The binder covered one helix and the neighboring loops of a methylated-DNA--protein-cysteine methyltransferase from Bacillota, a surface that mixes nonpolar side chains with several acidic ones. The binder was a helical miniprotein of 92 residues. All structures and changes in binding described here were predicted, not measured.

Target sequence: MIEYAFYDFEFGILEIGYTNTAVVLLKPVEKIDADNKPSALSDLAFEQVCEYLKGHRKTFDFPYELHGTDFQKKVWDALRRIPYGETRTYKEIAGAVGNPKASRAVGMANNKNPLIIVVPCHRVIGANGNLVGYAGGLDMKKALLELERKEVW

Starting binder: MSREERRDEETEAVLDKAQFLLDRFRELIRERRAARSPEELERAAKRVRMYAEVLSEQLRQLENEADEFTPANRRRLRRLIREFERALEEAQ

Predicted starting complex, target first:
């Protein structure tokens, strides 16, 4: 059974979906359209997101699970290996998952990311450095990249 | 793989997660002890409290399901609970 909690944050409303043992969903939403049931687990996940947004956290250690197809999970695992403050192109990620011709499919998997920020889909950019697509919108993607560059410089 | 073996593997995976949380909880207690300012202490204490709440809830949920565990997994759960209780005492 998945329960949901909703939190205000600087980019709107953050929805956190969780089971008894793990967070399974973390995404921005435009409105609350389910029962709001905060728990110790959802509060911990939100606190770590807040610490990240303040520049005080670079990694996450609350329990979570990534559910998806085998290809999606390969992509999300490759995203998690992108160091804080760095970026990769869609083509580079396609190569990392063993299918260098799969850039479009990588972009689709990137957009299906169930846990934004924790799985850092904002760190994947176009070949010319262009920001292309992001589940939380391009303004959020730009803000997260700027946050990470500021904390590395 | 039989249904019973699959359930046993799922239970072992959940116990692995609880062990990971307990290990992190112990690390956070040590970080709190090492805090060097009132601000660091407050942040560390908050993290300790938040992990304690998550662990308490997850161990309670596992305890409610323990009748369905193998004897080995039930013993492992009891050990986790004892270790958590000891860590809570040390955190006071």
């Amino acid at each position: 059974m998945i329960e949901y909690a909703f939190y205000d944050f600087e980019f709107g409303i953050l929805e956190i979906g969780y089971t008894n043992t793990a967070v399974v969903l973390l995404k921005p939403v435009e409105k609350i359209d389910a029962d709001n049931k905060p728990s110790a687990l959802s509060d911990l996940a939100f606190e770590q997101v807040c610490e990240y947004l303040k520049g005080h956290r670079k990694t996450f250690d609350f329990p979570y699970e990534l559910h998806g197809t085998d290809f999606q999970k390969k992509v999300w695992d490759a995203l998690r290996r992108i160091p804080y403050g760095e970026t990769r192109t869609y083509k580079e990620i396609a190569g990392a998952v063993g299918n260098p011709k799969a850039s479009r499919a990588v972009g689709m998997a990137n957009n299906k990311n169930p846990l934004i920020i924790v799985v850092p889909c904002h760190r994947v950019i176009g070949a010319n450095g262009n920001l292309v697509g992001y589940a939380g919108g391009l303004d959020m993607k730009k803000a997260l990249l700027e946050l990470e560059r500021k904390e590395v410089w | 793989m039989s249904r019973e073996e699959r359930r046993d593997e799922e239970t072992e995976a959940v116990l692995d997660k609880a062990q990971f949380l307990l290990d992190r909880f112990r690390e956070l207690i040590r970080e709190r002890r090492a805090a060097r300012s009132p601000e660091e202490l407050e942040r560390a204490a908050k993290r300790v409290r938040m992990y304690a709440e998550v662990l308490s809830e997850q161990l309670r949920q596992l305890e409610n399901e323990a009748d369905e565990f193998t004897p080995a997994n039930r013993r492992r759960l009891r050990r986790l609970i004892r270790e958590f209780e000891r860590a809570l005492e040390e955190a006071q």

At the start, the binder's helix 1 lay along target loop residues T21, D61, P63 and E65. Its helix 2 crossed the target helix, with binder M50, Y51 and V54 gathered around target L44. Each round mutated the template, meaning the best design so far.

Round 1 introduced R24K/R47Y, which was expected to strengthen the complex. Binder K24 kept the arginine's salt bridge to target D61. Binder R47 had paired with target E51 but sat near the like charge of target R57. The tyrosine instead packed against target L44, E47, Q48 and E51 and hydrogen-bonded to E51, while binder R43 took over both the salt bridge and the unfavorable neighbor. The added packing probably helped, though the mutations were not tested apart. This variant became the template.

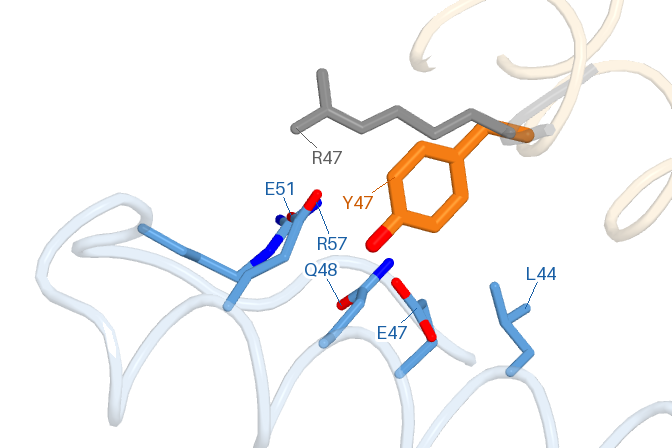
R47Y beside target L44, E47, Q48, E51 and R57, with the old side chain gray, the new one orange and target residues blue. These views use one predicted model apiece and draw its polar contacts as dashes; the discussion ignores those that don't recur across predictions.

In round 2, V14Q/R43Y/V54A was predicted to perform far worse than the template. Binder V14 had rested on target T21, binder R43 had paired with target E51, and binder V54 had covered target A40, L41 and L44. The variant could not be placed reliably on the target, so no new contacts could explain the loss or single out a mutation.

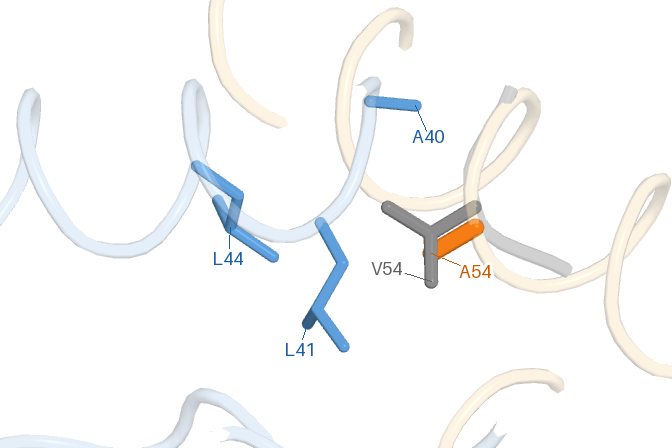
V54A, laid onto the earlier design's pose, near target A40, L41 and L44.

Round 3 brought K17N/Q58A, and the computed verdict was stabilizing. Binder K17 gave up its salt bridge to target E65, but the asparagine hydrogen-bonded to target T21 and E65 and packed on T21 and P63. Binder A58 lost the glutamine's hydrogen bond to the target T21 backbone. Elsewhere, binder F20 reached target P63, binder K46 paired with target E51, and binder E65 bonded to target N20. Shorter side chains may have let the binder settle against the loops. Both mutations were carried forward.

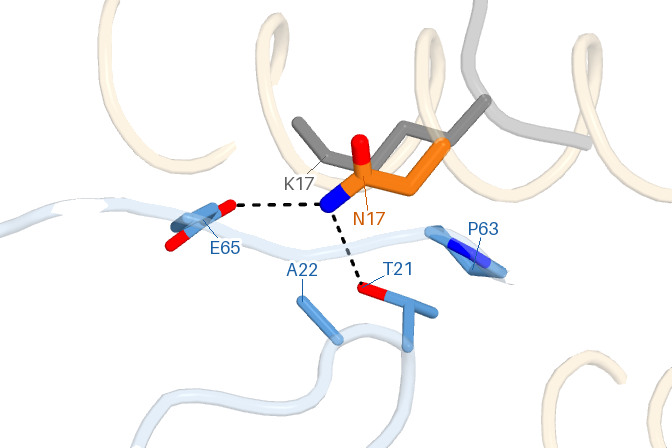
K17N with target T21, A22, P63 and E65.

Modeling of V14L/V54D in round 4 suggested a large loss of affinity. No dependable pose emerged to show what replaced the two valines' contacts. Aspartate at binder position 54 was the likelier cause, since a charge would be costly to bury against the nonpolar target residues A40, L41 and L44.

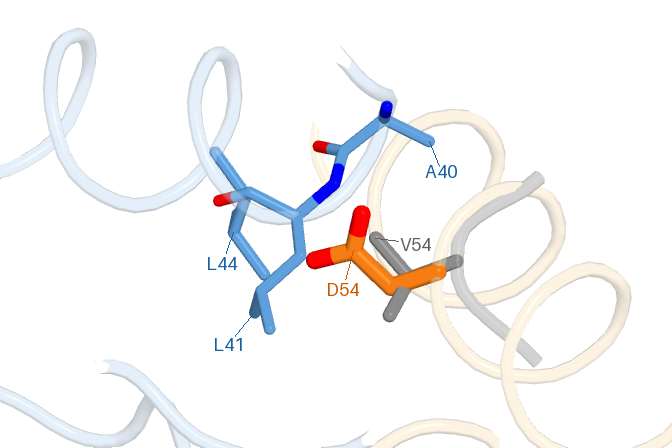
V54D, laid onto the earlier design's pose, near target A40, L41 and L44.

Round 5 tested N17L/R43K, which was expected to weaken the complex greatly. Binder L17 still packed on target T21 and P63 but could not make the asparagine's hydrogen bonds. Binder K43 lost the salt bridge to target E51 while staying near target R57, apparently keeping the repulsion without the attraction. Binder F20 and L21 also lost some loop packing, and binder Y51 lost its bond to target Q48.

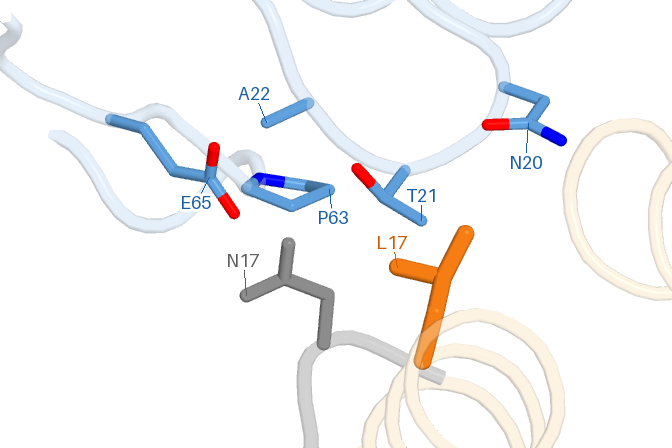
N17L with target N20, T21, A22, P63 and E65.

The N17K/Y51W variant of round 6 scored far below the template in the prediction. Lysine at binder position 17 recovered the salt bridge to target E65 at the cost of the asparagine's hydrogen bonds. Binder W51 packed on target L44, D61, F62 and P63 but lacked the tyrosine's bonds to target Q48 and D61. Binder F20 came away from target D61 and P63, perhaps displaced by the larger ring, and binder V14 left target T21.

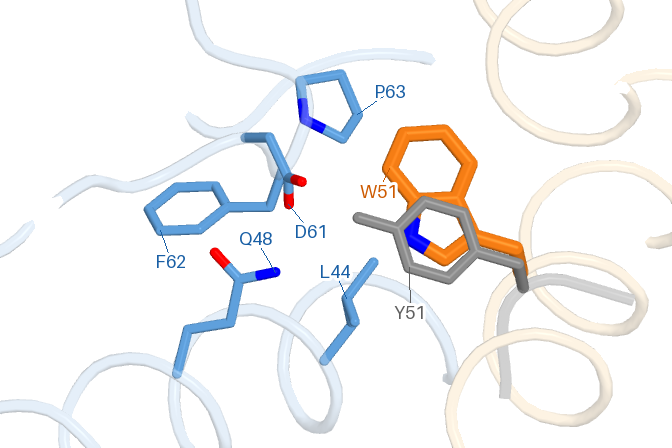
Y51W with target L44, Q48, D61, F62 and P63.

For V14Q/R43Y in round 7, the predicted effect was stabilizing. Binder Q14 rested on target T21 as the valine had. Binder Y43 packed on target E51 and hydrogen-bonded to both E51 and R57, plausibly because a neutral hydroxyl can donate to the acid and accept from the arginine without repelling either. Round 2 had included both mutations, but with V54A and on an earlier template, so context evidently mattered. This variant became the template.

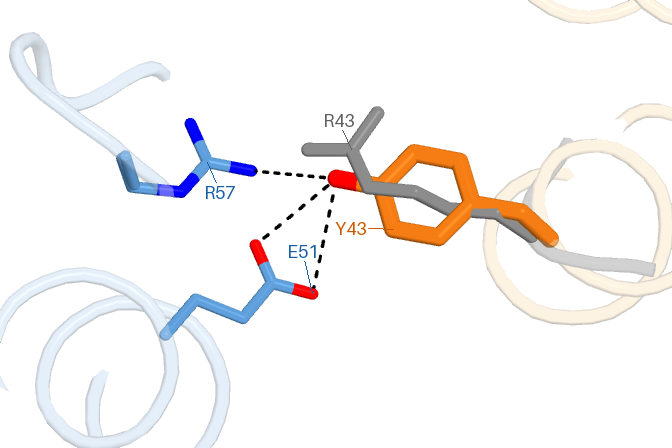
R43Y with target E51 and R57.

With V54I/Q61I in round 8, the models suggested that the binder lost affinity. Binder I54 touched the same target residues as the valine, A40, L41 and L44, and binder I61 stayed on target N20. A few contacts appeared elsewhere, but binder Y47 slipped from target Q48 and E51 toward E47, and binder K46 lost its salt bridge to target E51. Extra bulk may have shifted helix 2.

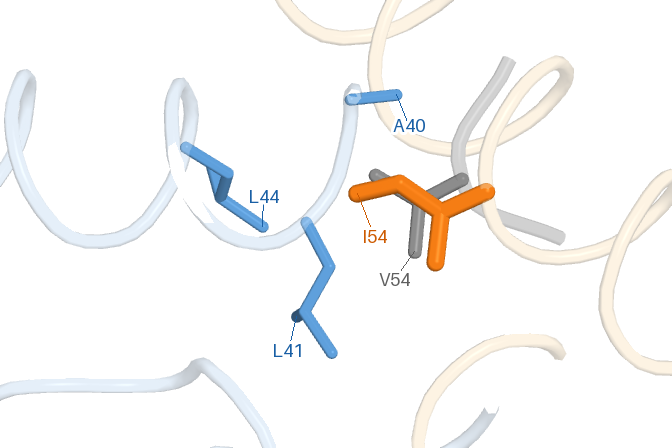
V54I with target A40, L41 and L44.

Round 9 made N17L/L62H, for which a much weaker complex was expected. Binder position 62 only grazed target T21 with either side chain. Binder L17 lost the hydrogen bonds and most of the asparagine's packing, and binder F20 lifted off target F62 and P63. Leucine had now accompanied two large predicted losses with different partners, suggesting that this position needed a polar group.

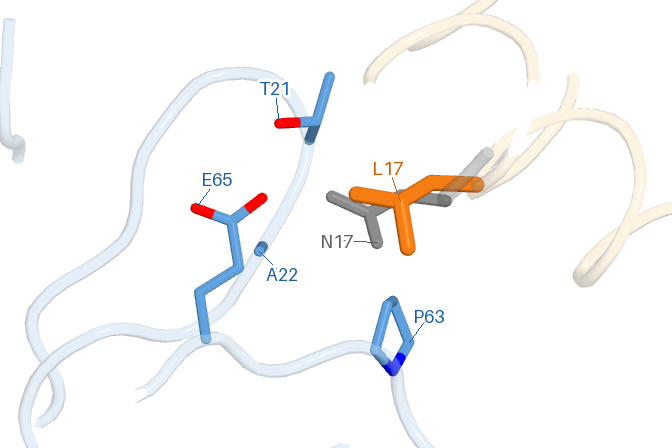
N17L with target T21, A22, P63 and E65.

In round 10, Y47R/E53W was computed to fare far worse than the template. The reversion removed the ring that had lain on target L44, Q48 and E51, and the tryptophan replaced a glutamate that only brushed target A40. Losing the ring may have mattered, but the variant's placement was too uncertain to tell.

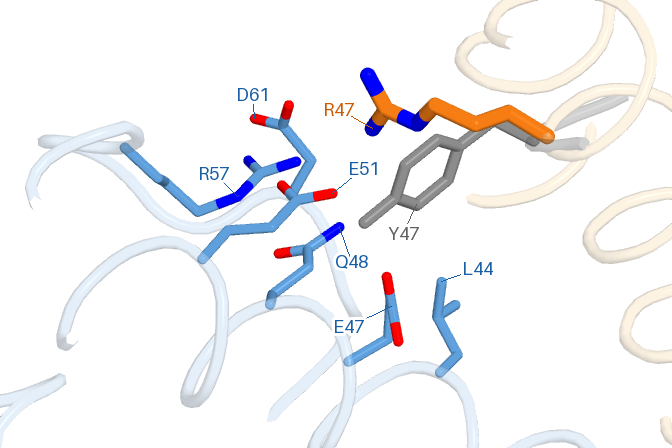
Y47R, laid onto the earlier design's pose, near target L44, E47, Q48, E51, R57 and D61.

Round 11 examined N17Q/F20E, and the modeled verdict was destabilizing. Binder Q17, one carbon longer than asparagine, kept only the packing on target T21. Binder F20 had covered target D61, F62 and P63, whereas the glutamate made no lasting contact, as might be expected of an acid facing an acidic loop. Binder Q14 also left target T21, and binder Y51 lost its bond to target Q48.

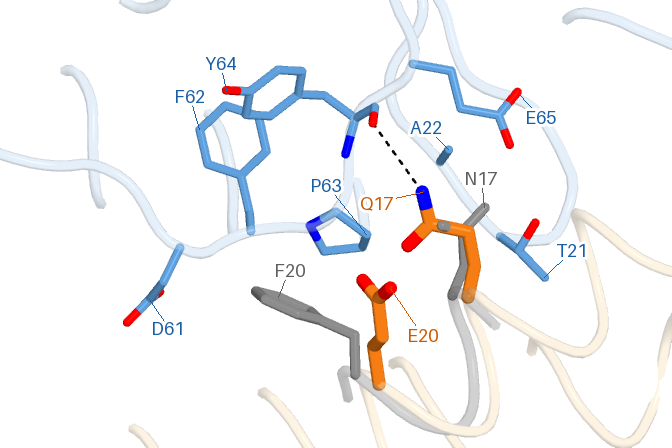
N17Q/F20E with target T21, A22, D61, F62, P63, Y64 and E65.

Modeling of Y47D/Y51L in round 12 pointed to a steep drop in affinity. Binder D47 formed a salt bridge with target R57 but sat near the like charge of target E51 and lost the ring's packing. Binder L51 merely skimmed target D61, giving up the contact with target L44 and both hydrogen bonds. Binder Y43 lost its hold on target E51 and R57 as well. One new salt bridge apparently could not replace the tyrosine network.

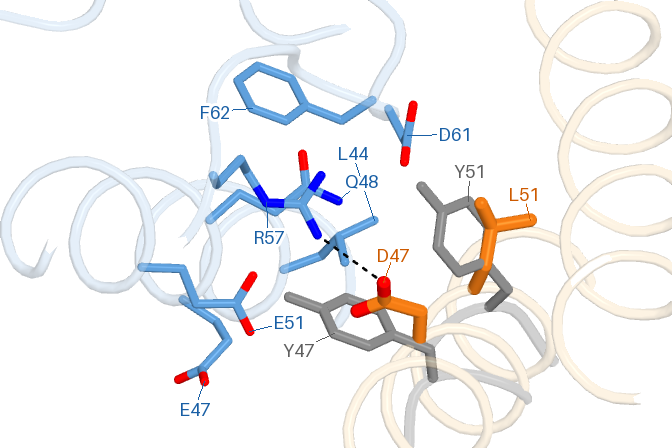
Y47D/Y51L with target L44, E47, Q48, E51, R57, D61 and F62.

Round 13 introduced Q14N/K24N, which was expected to weaken the complex. Binder N14 kept its packing on target T21 and added a hydrogen bond. Binder N24 bonded to the target D61 backbone but lost the lysine's packing and salt bridge there. That lost charge pair, which both arginine and lysine had supplied, was the likelier cause.

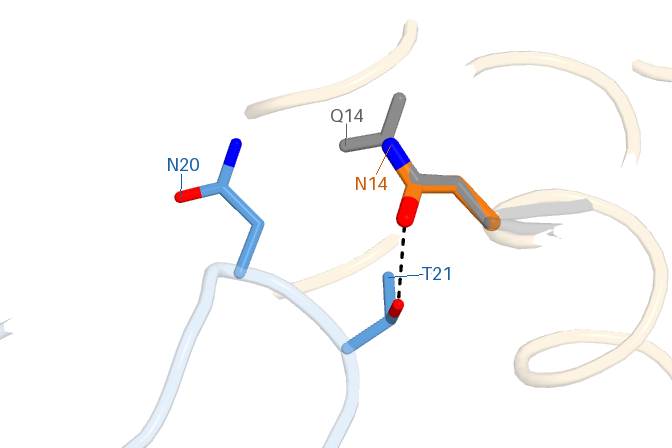
Q14N with target N20 and T21.

The Q14T/Y43F/A58S variant of round 14 fell short of the template in the prediction. Binder T14 still rested on target T21, and binder S58 gained a hydrogen bond to the target N20 backbone. Binder F43, however, had no hydroxyl to bond with target E51 and R57 and hardly reached them. This suggested that the ring alone was insufficient, although three positions had changed together.

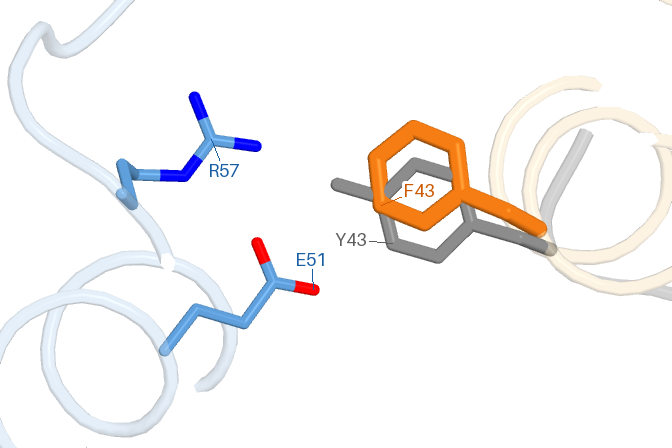
Y43F with target E51 and R57.

For F20I/Y43L in round 15, the computed effect was destabilizing. Binder I20 made no persistent contact where phenylalanine had covered target D61, F62 and P63. Binder L43 lost both hydrogen bonds and only grazed target E51. Nonpolar character alone seemed unable to replace the reach of either aromatic side chain.

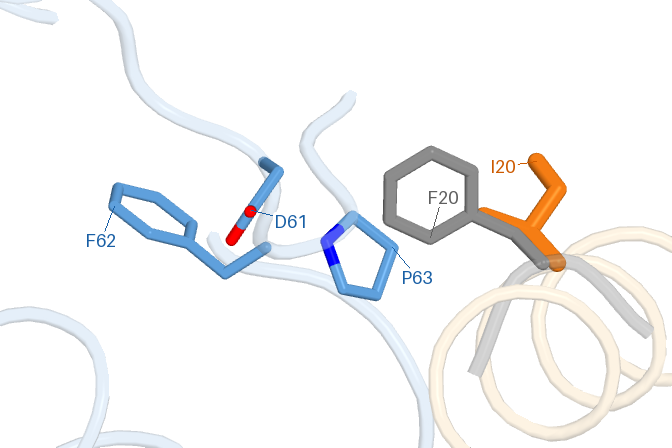
F20I with target D61, F62 and P63.

With A13Q/S37G/V54A in round 16, modeling suggested that the binder gained affinity. Binder Q13 packed on target E65, which the alanine had scarcely reached, while binder loop position 37 had no stable contact before or after. Binder A54 kept target A40 but let go of L41 and L44. Meanwhile, binder K46 packed on target E47, binder M50 packed on target D43, and binder Y47 bonded to target R57. The smaller residue may have let helix 2 reseat, but no mutation was isolated, and V54A had also been part of the large predicted loss in round 2. All three were kept.

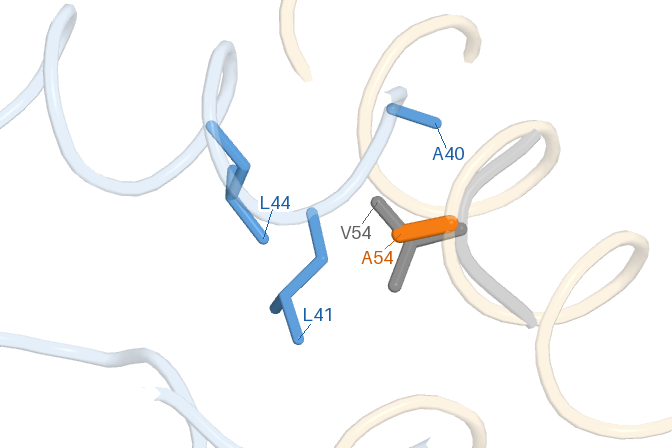
V54A with target A40, L41 and L44.

That variant was the best overall, with a confidently modeled interface and far better predicted binding than the start. It carried A13Q/V14Q/K17N/R24K/S37G/R43Y/R47Y/V54A/Q58A.

Final binder: MSREERRDEETEQQLDNAQFLLDKFRELIRERRAARGPEELEYAAKYVRMYAEALSEALRQLENEADEFTPANRRRLRRLIREFERALEEAQ

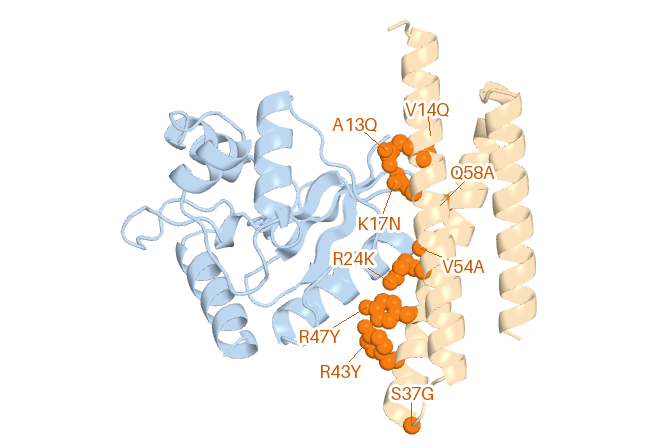
The whole final complex, with the target pale blue, the binder pale orange and side chains that differ from the start as orange spheres.

Against the target helix, the predictions favored tyrosines at binder positions 43, 47 and 51. The first two hydrogen-bonded to the oppositely charged target pair E51 and R57, and the third bonded to target Q48 and the D61 backbone. Binder Y47, M50 and Y51 covered target L44, and binder K46 paired with target E47 and E51. Binder position 54 appeared to suit a small nonpolar side chain, valine or alanine depending on context.

Against the target loops, the predictions favored asparagine at binder position 17 to bridge target T21 and E65, phenylalanine at 20 to cover target D61 through P63, and a positive charge at 24 for target D61. They disfavored leucine at 17, acids at 20 and 54, charges at 43 and 47, extra bulk at 51 or 54, and loss of the tyrosine hydroxyls. Because every round combined mutations, each of these preferences remained an inference.